Q: What are the target and the starting binder?

A: The target is a type I secretion C-terminal target domain-containing protein from Acinetobacter sp. WCHA55, possibly just one domain: MAEEALKNSFVQQSLSRPLNAEDEVDTVVSGDTSNNTFTSDATVSELFVLNGGQDILKLIQNSSGETLVDYVSDFKVTEDKLDLSEFLDSNHVNSSNIQDYLGVSYDADLKTNTVSVRTDLNGNSKDILVLTNQSEYLSVQDLLINQAVMY

The starting design is a 93-residue minibinder: SNYQLRIIVKLIIDDDGRLRIRITVSDNRGNSDTSELLAEGVESSLARVAAAVVAAAAKMGVSADDIRNVIRALKRRLRRRVRRKLERIRAAQ

Modelled complex:
Amino acid sequence: MAEEALKNSFVQQSLSRPLNAEDEVDTVVSGDTSNNTFTSDATVSELFVLNGGQDILKLIQNSSGETLVDYVSDFKVTEDKLDLSEFLDSNHVNSSNIQDYLGVSYDADLKTNTVSVRTDLNGNSKDILVLTNQSEYLSVQDLLINQAVMY
Amino acid sequence: SNYQLRIIVKLIIDDDGRLRIRITVSDNRGNSDTSELLAEGVESSLARVAAAVVAAAAKMGVSADDIRNVIRALKRRLRRRVRRKLERIRAAQ
């Protein structure tokens, strides 16, 4: 409830009339052209529009275990970074093994690179982020060579 | 951290079975603006959503040019959802 209070006028209207089962919510977060740091809201799926600059997107893990997938429309691997420290335990993940914890799959029809993570090697991989408007596959190796993953 | 806008669009079926679109634009400086419209057509609704976002951003000192990419992305995401809702409403009449 404290997080809902941060949406001043909207929170007040939402509480006055419950949403119908057919209601849908879409959230977009936009930066400016400078270097921005974004932190995801683990309770909603968000689209990030970074708008250039050297940006950092910190993804927050949902404590309920439900996987929410966020989206970025303009990720540039040579400029931007993903902070995955909430998913990758630095006591177990290092530069020698991080590729075992990450995955990227490319859909050429949708032009998306989907980033997945596993929190341990025996667990299932979870999709956490979709990079849209991607003309080519962006491999885990591409992410690591460009130092685009913070853990 | 630098300046950020958050745009929340809710597609709401009201008690009369009509599609309303509620738009909240807020920033990380304490500003917020909420508006609502009755959706009667897909492209007219998207144009009105874009206008509402531009107007809200202008109140916050953000030019339409600075949010052009955001508005394009928002319209792309909403088009299919608005169309689907309106088609369902018309089929129920």
């Amino acid at each position: 409830m404290a997080e809902e209070a941060l949406k001043n006028s909207f929170v007040q209207q939402s509480l006055s009339r419950p949403l119908n089962a057919e209601d849908e919510v879409d959230t977009v977060v936009s930066g400016d052209t400078s270097n921005n740091t974004f932190t995801s809201d683990a309770t909603v799926s968000e689209l990030f529009v970074l708008n250039g600059g050297q940006d950092i997107l910190k993804l927050i893990q949902n404590s309920s275990g439900e996987t929410l997938v966020d989206y970025v429309s303009d990720f540039k691997v040579t400029e931007d970074k993903l902070d995955l420290s909430e998913f990758l335990d630095s006591n177990h993940v290092n530069s020698s093994n991080i590729q075992d914890y990450l995955g990227v799959s490319y859909d050429a029809d949708l032009k998306t690179n989907t980033v997945s993570v596993r929190t341990d090697l025996n667990g299932n991989s979870k999709d956490i982020l979709v990079l849209t408007n991607q003309s080519e596959y962006l491999s885990v190796q591409d992410l690591l060579i460009n130092q685009a993953v913070m853990y | 951290s630098n300046y950020q806008l958050r745009i929340i669009v809710k597609l709401i079926i009201d008690d009369d079975g009509r599609l309303r679109i509620r738009i909240t634009v807020s920033d990380n400086r304490g500003n917020s603006d909420t508006s609502e419209l009755l959706a009667e057509g897909v492209e007219s609704s998207l144009a009105r959503v874009a206008a509402a976002v531009v107007a809200a951003a202008a109140k916050m000192g953000v030019s339409a040019d600075d949010i052009r990419n955001v508005i394009r992305a928002l319209k792309r995401r909403l088009r299919r959802r608005v169309r689907r809702k309106l088609e369902r409403i018309r089929a129920a009449q």

Q: Where do they meet?

A: The binder's first strand pairs, backbone to backbone, with the target stretch from E24 to D32. Its second helix lies against target L47 and V49 and reaches the acidic E24 and D26. Every structure here is a prediction, and every verdict on binding is calculated from those structures rather than measured.

Q: The first round is N2Y/D14K on the binder. N2, in the opening loop, rests against target N36, while D14, on the first strand, has no steady contact. What happens?

A: The design is about as likely to bind, by the model, so the parent sequence stays. The pose shifts, and Y2 lies against N36 and T37, hydrogen bonding to the T37 backbone. K14 finds no partner. A ring with a polar tip seems acceptable here.

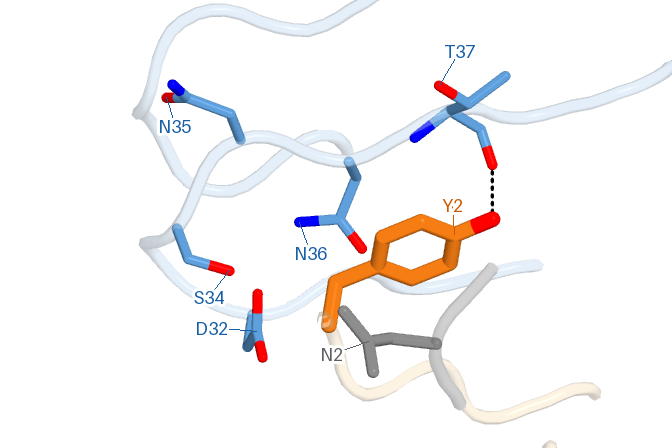
Binder substitution N2Y near target N36 and T37, with the old side chain gray, the new one orange and target residues blue. In every panel, a dashed line is a polar contact in that particular model; the text counts only contacts that most of the models share.

Q: What about Q4Y/D14N? Q4, on the first strand, hydrogen bonds to the target's T37 backbone and leans on F38.

A: This pair is predicted to destabilize the complex greatly and is dropped. Y4 contacts V29 and F38 without that hydrogen bond, N14 grazes target L19, and the pose moves. The ring may be too bulky for this spot, though D14N could contribute.

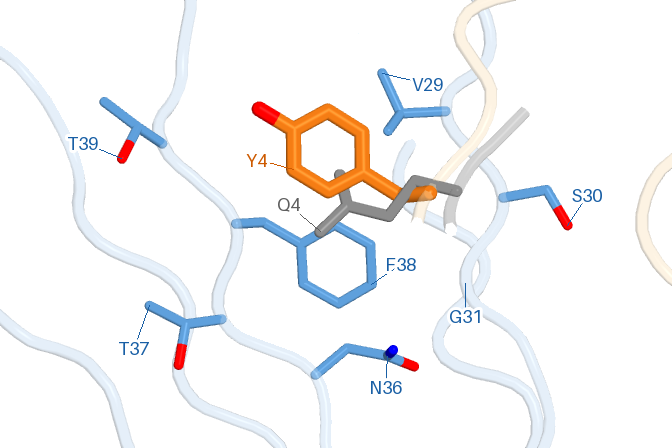
Q4Y beside target V29, T37 and F38.

Q: Next is L5F/I12T, both on the first strand. L5 pairs with the backbone of target S30, and I12 touches target D23.

A: By the model, binding is less likely, so neither is kept. F5 preserves the pairing and adds contact with S30, while T12 still touches D23. These contacts do not explain the decline.

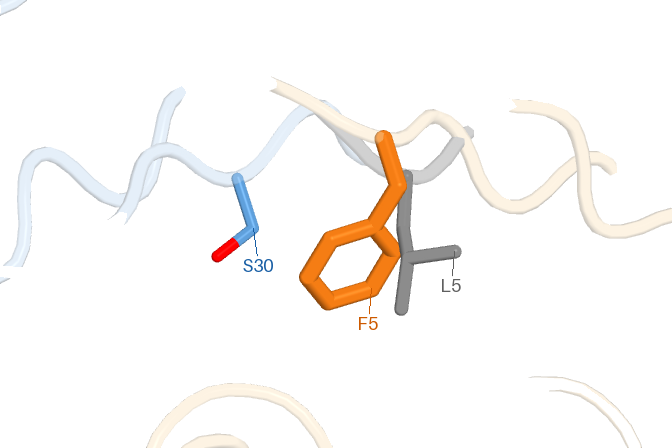
L5F next to target S30.

Q: And D66G/A73V, in the second helix? D66 has no steady contact, and A73 only brushes target L47 and V49.

A: Together they are predicted to stabilize the complex, and this becomes the parent sequence. V73 now sits against L47, while G66 stays out of contact. Valine plausibly fills out a hydrophobic patch that alanine hardly reaches, but removing a negative charge opposite an acidic target may also help.

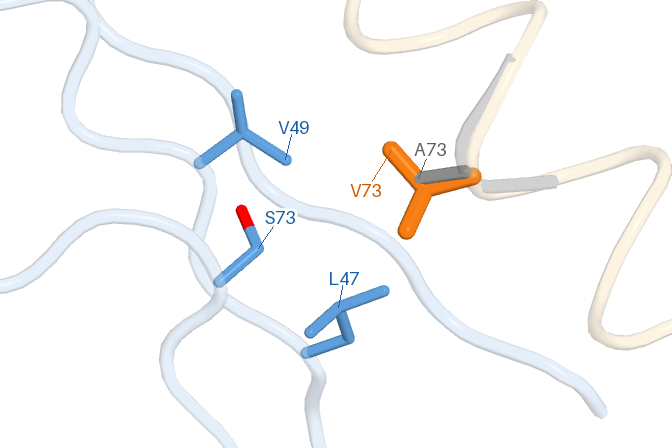
A73V with target L47, V49 and S73.

Q: How does L5Y/G17W fare? L5 still pairs with target S30, and G17, on the second strand, has no regular partner.

A: The variant is less likely to bind, by the model, and is set aside. Y5 adds a hydrogen bond to S30 and W17 reaches target P18 and L19, but binder N69 loses its hydrogen bond to target N51. The added bulk may disturb the fit elsewhere.

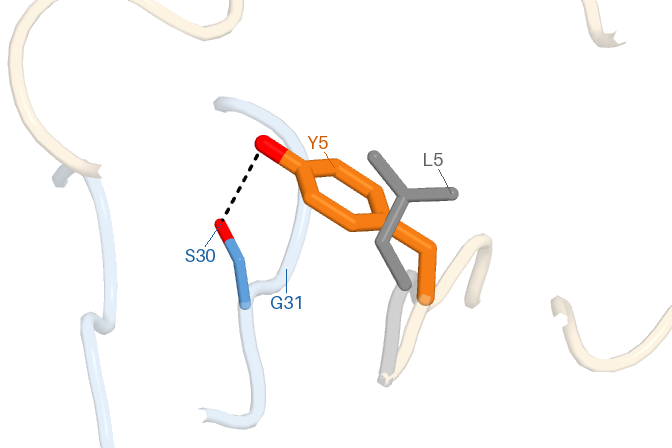
L5Y alongside target S30 and G31.

Q: Now N2F/I13F. In this parent sequence, N2 hydrogen bonds to target N36 and the T37 backbone, and I13, on the first strand, skims target E22.

A: A large destabilization is predicted, and both are discarded. F2 loses those hydrogen bonds and only grazes the target loop, while F13 hardly reaches D23. Unlike asparagine or tyrosine, phenylalanine has no polar group to offer, a possible cause that cannot be separated from I13F.

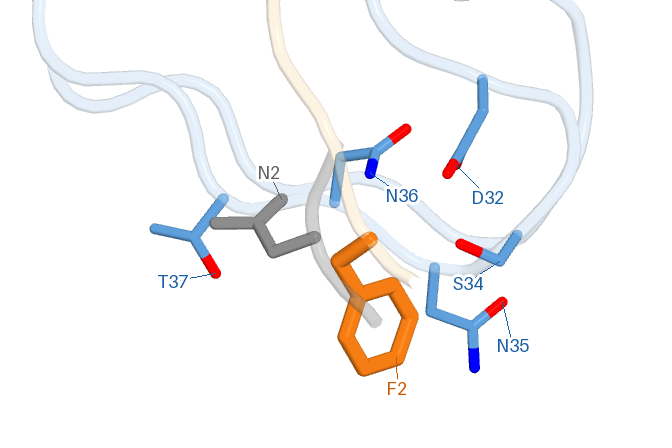
N2F near target D32, S34, N35, N36 and T37.

Q: What comes of Y3S/L11K? The backbone of loop residue Y3 bonds to target D32 and N36, and that of strand residue L11 pairs with target E24.

A: The model makes binding less likely, leaving the parent sequence in place. S3 still holds D32, but K11 trades the E24 pairing for a salt bridge with D26. The pose shifts and binder N2 loses its bond to T37. The new charge pair may pull the strand out of position, or the loop may miss its ring.

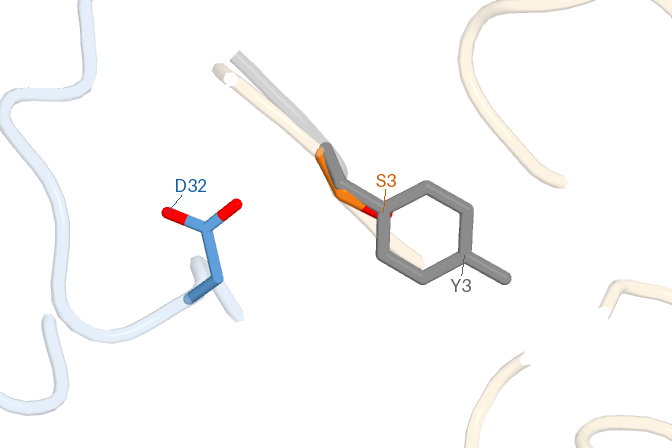
Y3S beside target D32.

Q: Take Q4I/D15A. Q4 has its contacts with target T37 and F38, while D15, in a loop, has nothing steady.

A: Predicted stability is essentially unchanged, and the pair is not adopted. I4 lies against N36 and F38, and A15 remains free. The hydrogen bond to T37 therefore looks dispensable when a medium-sized hydrophobic side chain covers F38.

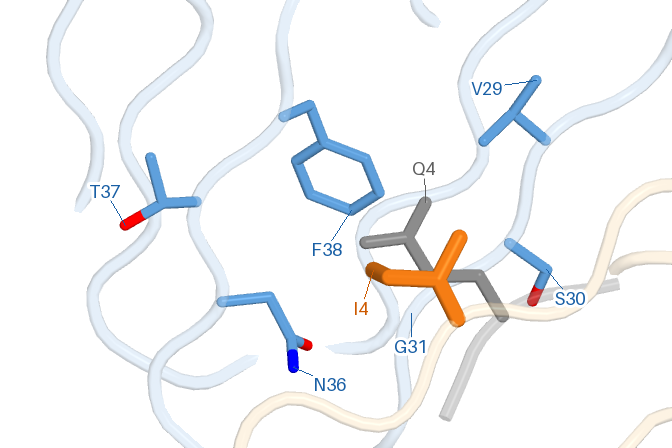
Q4I among target N36, T37 and F38.

Q: What about V9N/G17M? Strand residue V9 pairs with the backbone of target D26, and G17 has no stable contact.

A: The chance of binding holds level, by the model, and so the parent sequence remains. N9 keeps the pairing despite a shift in pose, and M17 engages nothing. Position 9 binds through its backbone, which probably explains the tolerance.

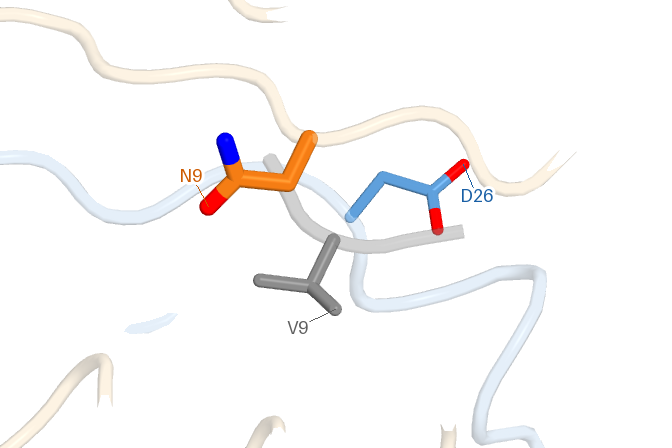
V9N opposite target D26.

Q: Then S1I/D15E, both in loops. S1 lightly touches target D32 and S34, whereas D15 makes no lasting contact.

A: These substitutions are predicted to destabilize the complex and are left behind. I1 has no steady partner, and E15 grazes L19. Binder N2 swaps its bonds to N36 and T37 for one to N35, and Y3 unpairs from D32. A hydrophobic first residue may unsettle this polar end of the interface.

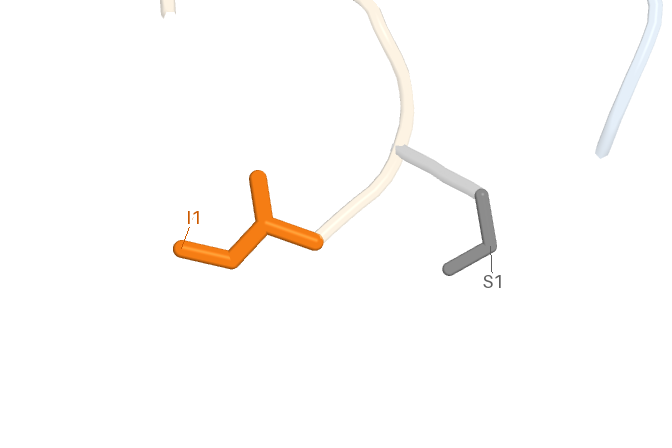
S1I, with the old binder laid onto the new pose and no target residue near enough to draw.

Q: How about R6N/A92W? R6, on the first strand, lies across target T27 and V29 and forms a salt bridge with E46. A92, late in the second helix, has no steady contact.

A: The result is less likely to bind, by the model, and is not retained. N6 barely reaches T27, V28 and V29, and the salt bridge is gone. Since W92 engages nothing, losing arginine's reach and charge is the likelier cause.

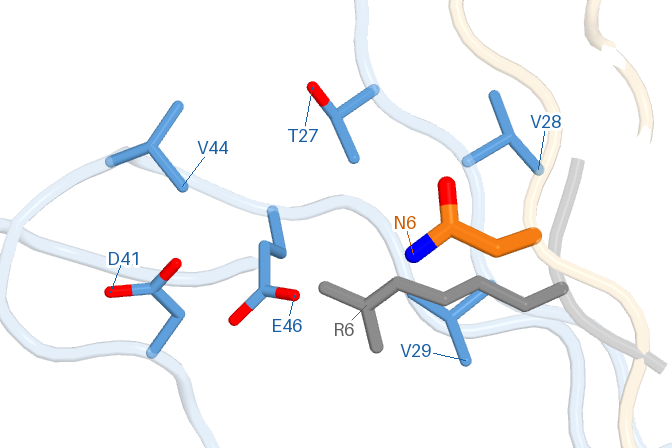
R6N facing target T27, V29 and E46.

Q: Next, I7V/L11I. These strand residues pair with the backbones of target V28 and E24, respectively.

A: No real change in stability is predicted, and the parent sequence stands. Both pairings survive, as expected for branched hydrophobic residues that suit a strand.

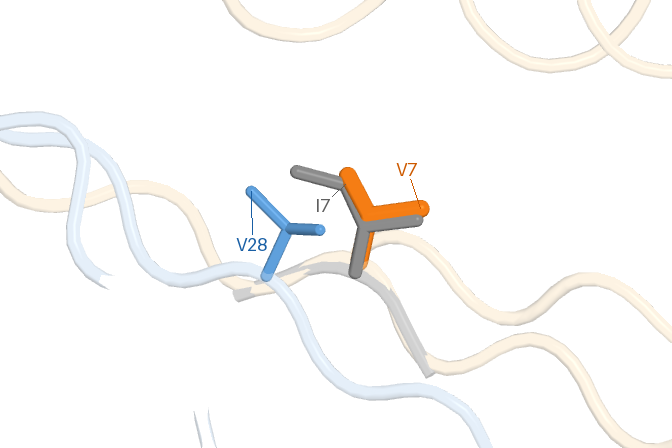
I7V by target V28, with the old binder laid onto the new pose.

Q: What does V70A/R77A do in the second helix? V70 rests on target V49, and R77 contacts target L47 and forms a salt bridge with D26.

A: It makes the design more likely to bind, by the model, and gives a new parent sequence. Both alanines touch the target only lightly, and the pose shifts. Binder K10 takes up a salt bridge with D26, I8 meets T27, and V73 reaches V49, although L11 unpairs from E24. Smaller side chains may let the helix settle better, but neither substitution can be credited alone.

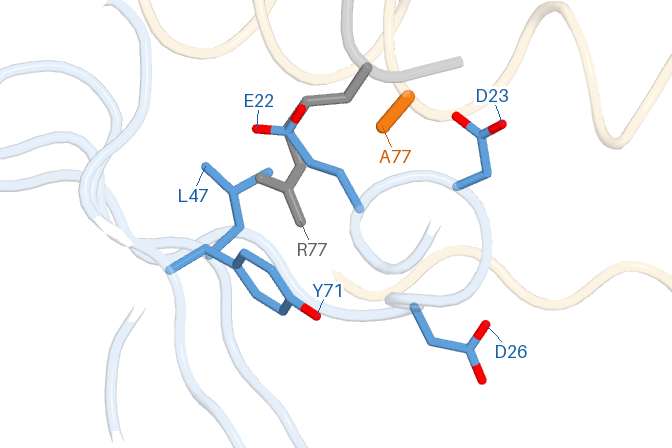
R77A with target E22, D23, D26 and L47.

Q: And L5F/L74I? L5 pairs with target S30, and L74, in the second helix, sits against target V28.

A: The complex is predicted to be about equally stable, so neither carries forward. F5 again adds contact with S30, and I74 keeps V28 covered. This hints that I12T drove the earlier decline with L5F, although the parent sequence has since changed.

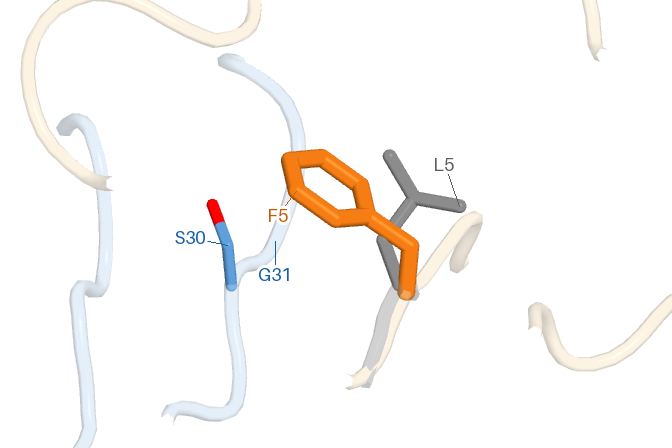
L5F near target S30 and G31.

Q: What about Y3F/L74I? Y3 bonds through its backbone to target D32 and N36, and L74 contacts V28.

A: By the model, binding is neither more nor less likely, and the parent sequence is kept. F3 maintains those backbone bonds and I74 stays on V28, while other helix contacts reshuffle. The tyrosine hydroxyl appears unnecessary.

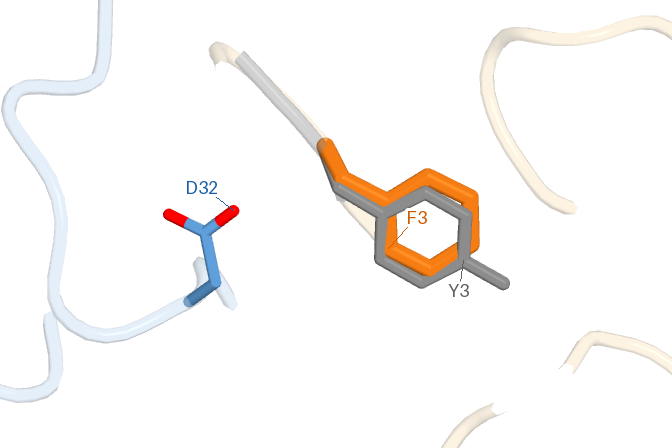
Y3F next to target D32.

Q: Consider Q4D/A77Y. Q4 contacts target T37 and F38, and A77 just brushes target E22 and D23.

A: Destabilization is predicted, so the pair is dropped. D4 touches V29 and F38 without bonding to T37, Y77 reaches L47, and binder Y3 unpairs from D32. A negative charge may suit those hydrophobic neighbors poorly, or tyrosine may restore unwanted bulk at 77.

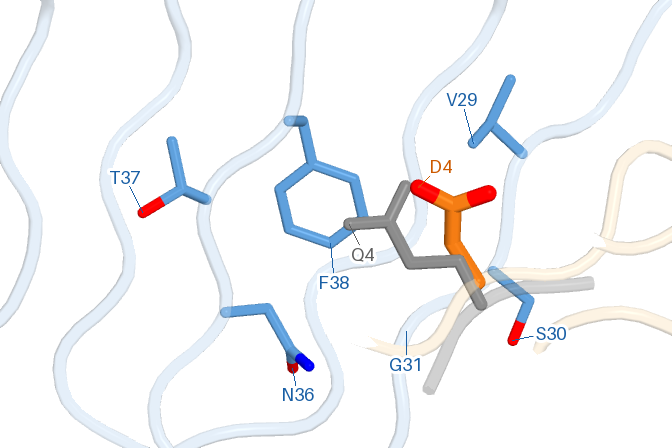
Q4D with target V29, T37 and F38.

Q: And R76A/A77V, in the second helix? R76 skims target D23 and N133, while A77 skims E22 and D23.

A: Predicted stability barely moves, and the parent sequence stays. A76 grazes D23, and V77 makes fuller contact with E22 and D23. Arginine seems expendable at 76, and a modest side chain appears to fit at 77.

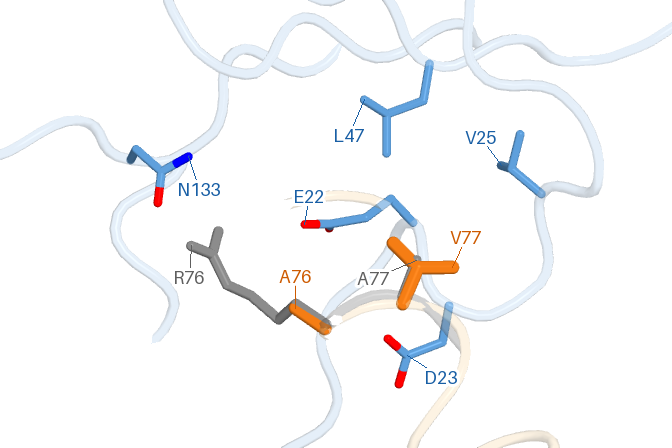
R76A/A77V near target E22, D23, L47 and N133.

Q: Which design comes out best overall?

A: The one carrying D66G/V70A/A73V/R77A. It is far more likely to bind than the starting design, by the model, and its interface is confidently predicted: SNYQLRIIVKLIIDDDGRLRIRITVSDNRGNSDTSELLAEGVESSLARVAAAVVAAAAKMGVSADGIRNAIRVLKRALRRRVRRKLERIRAAQ

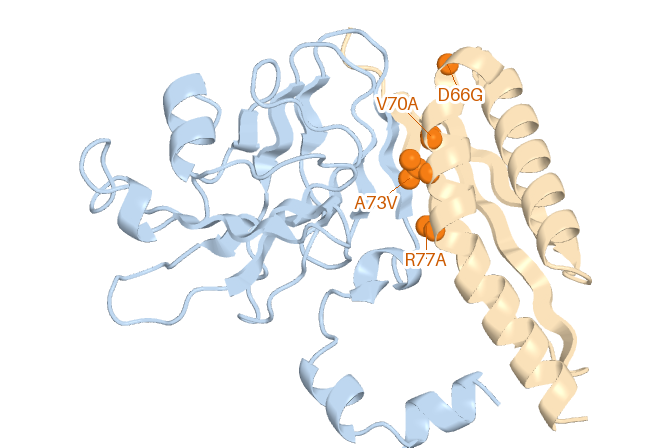
The final complex, with the target pale blue, the binder pale orange and side chains that differ from the start as orange spheres.

Q: What does this target want from a binder?

A: The predictions favor a strand whose positions 3, 5, 7 and 9 pair with the backbones of target D32, S30, V28 and D26. Along it, they favor a hydrogen-bonding side chain at 2, a medium-sized uncharged one at 4 over target F38, and arginine at 6 reaching target E46.

On the helix, the favored arrangement has valine at 73 against target L47 and V49, leucine or isoleucine at 74 against V28, and small residues at 70 and 77. Positive side chains meet the target's acidic stretch: binder K10 and R81 with D26, R80 with D23, and R84 with E24.

Because the substitutions come in pairs, the warnings are tentative. The predictions disfavor designs with isoleucine at 1, phenylalanine at 2, serine at 3, tyrosine or aspartate at 4, tyrosine at 5, asparagine at 6, lysine at 11 or tyrosine at 77. An extra contact is no guarantee of better predicted binding, especially when it displaces others.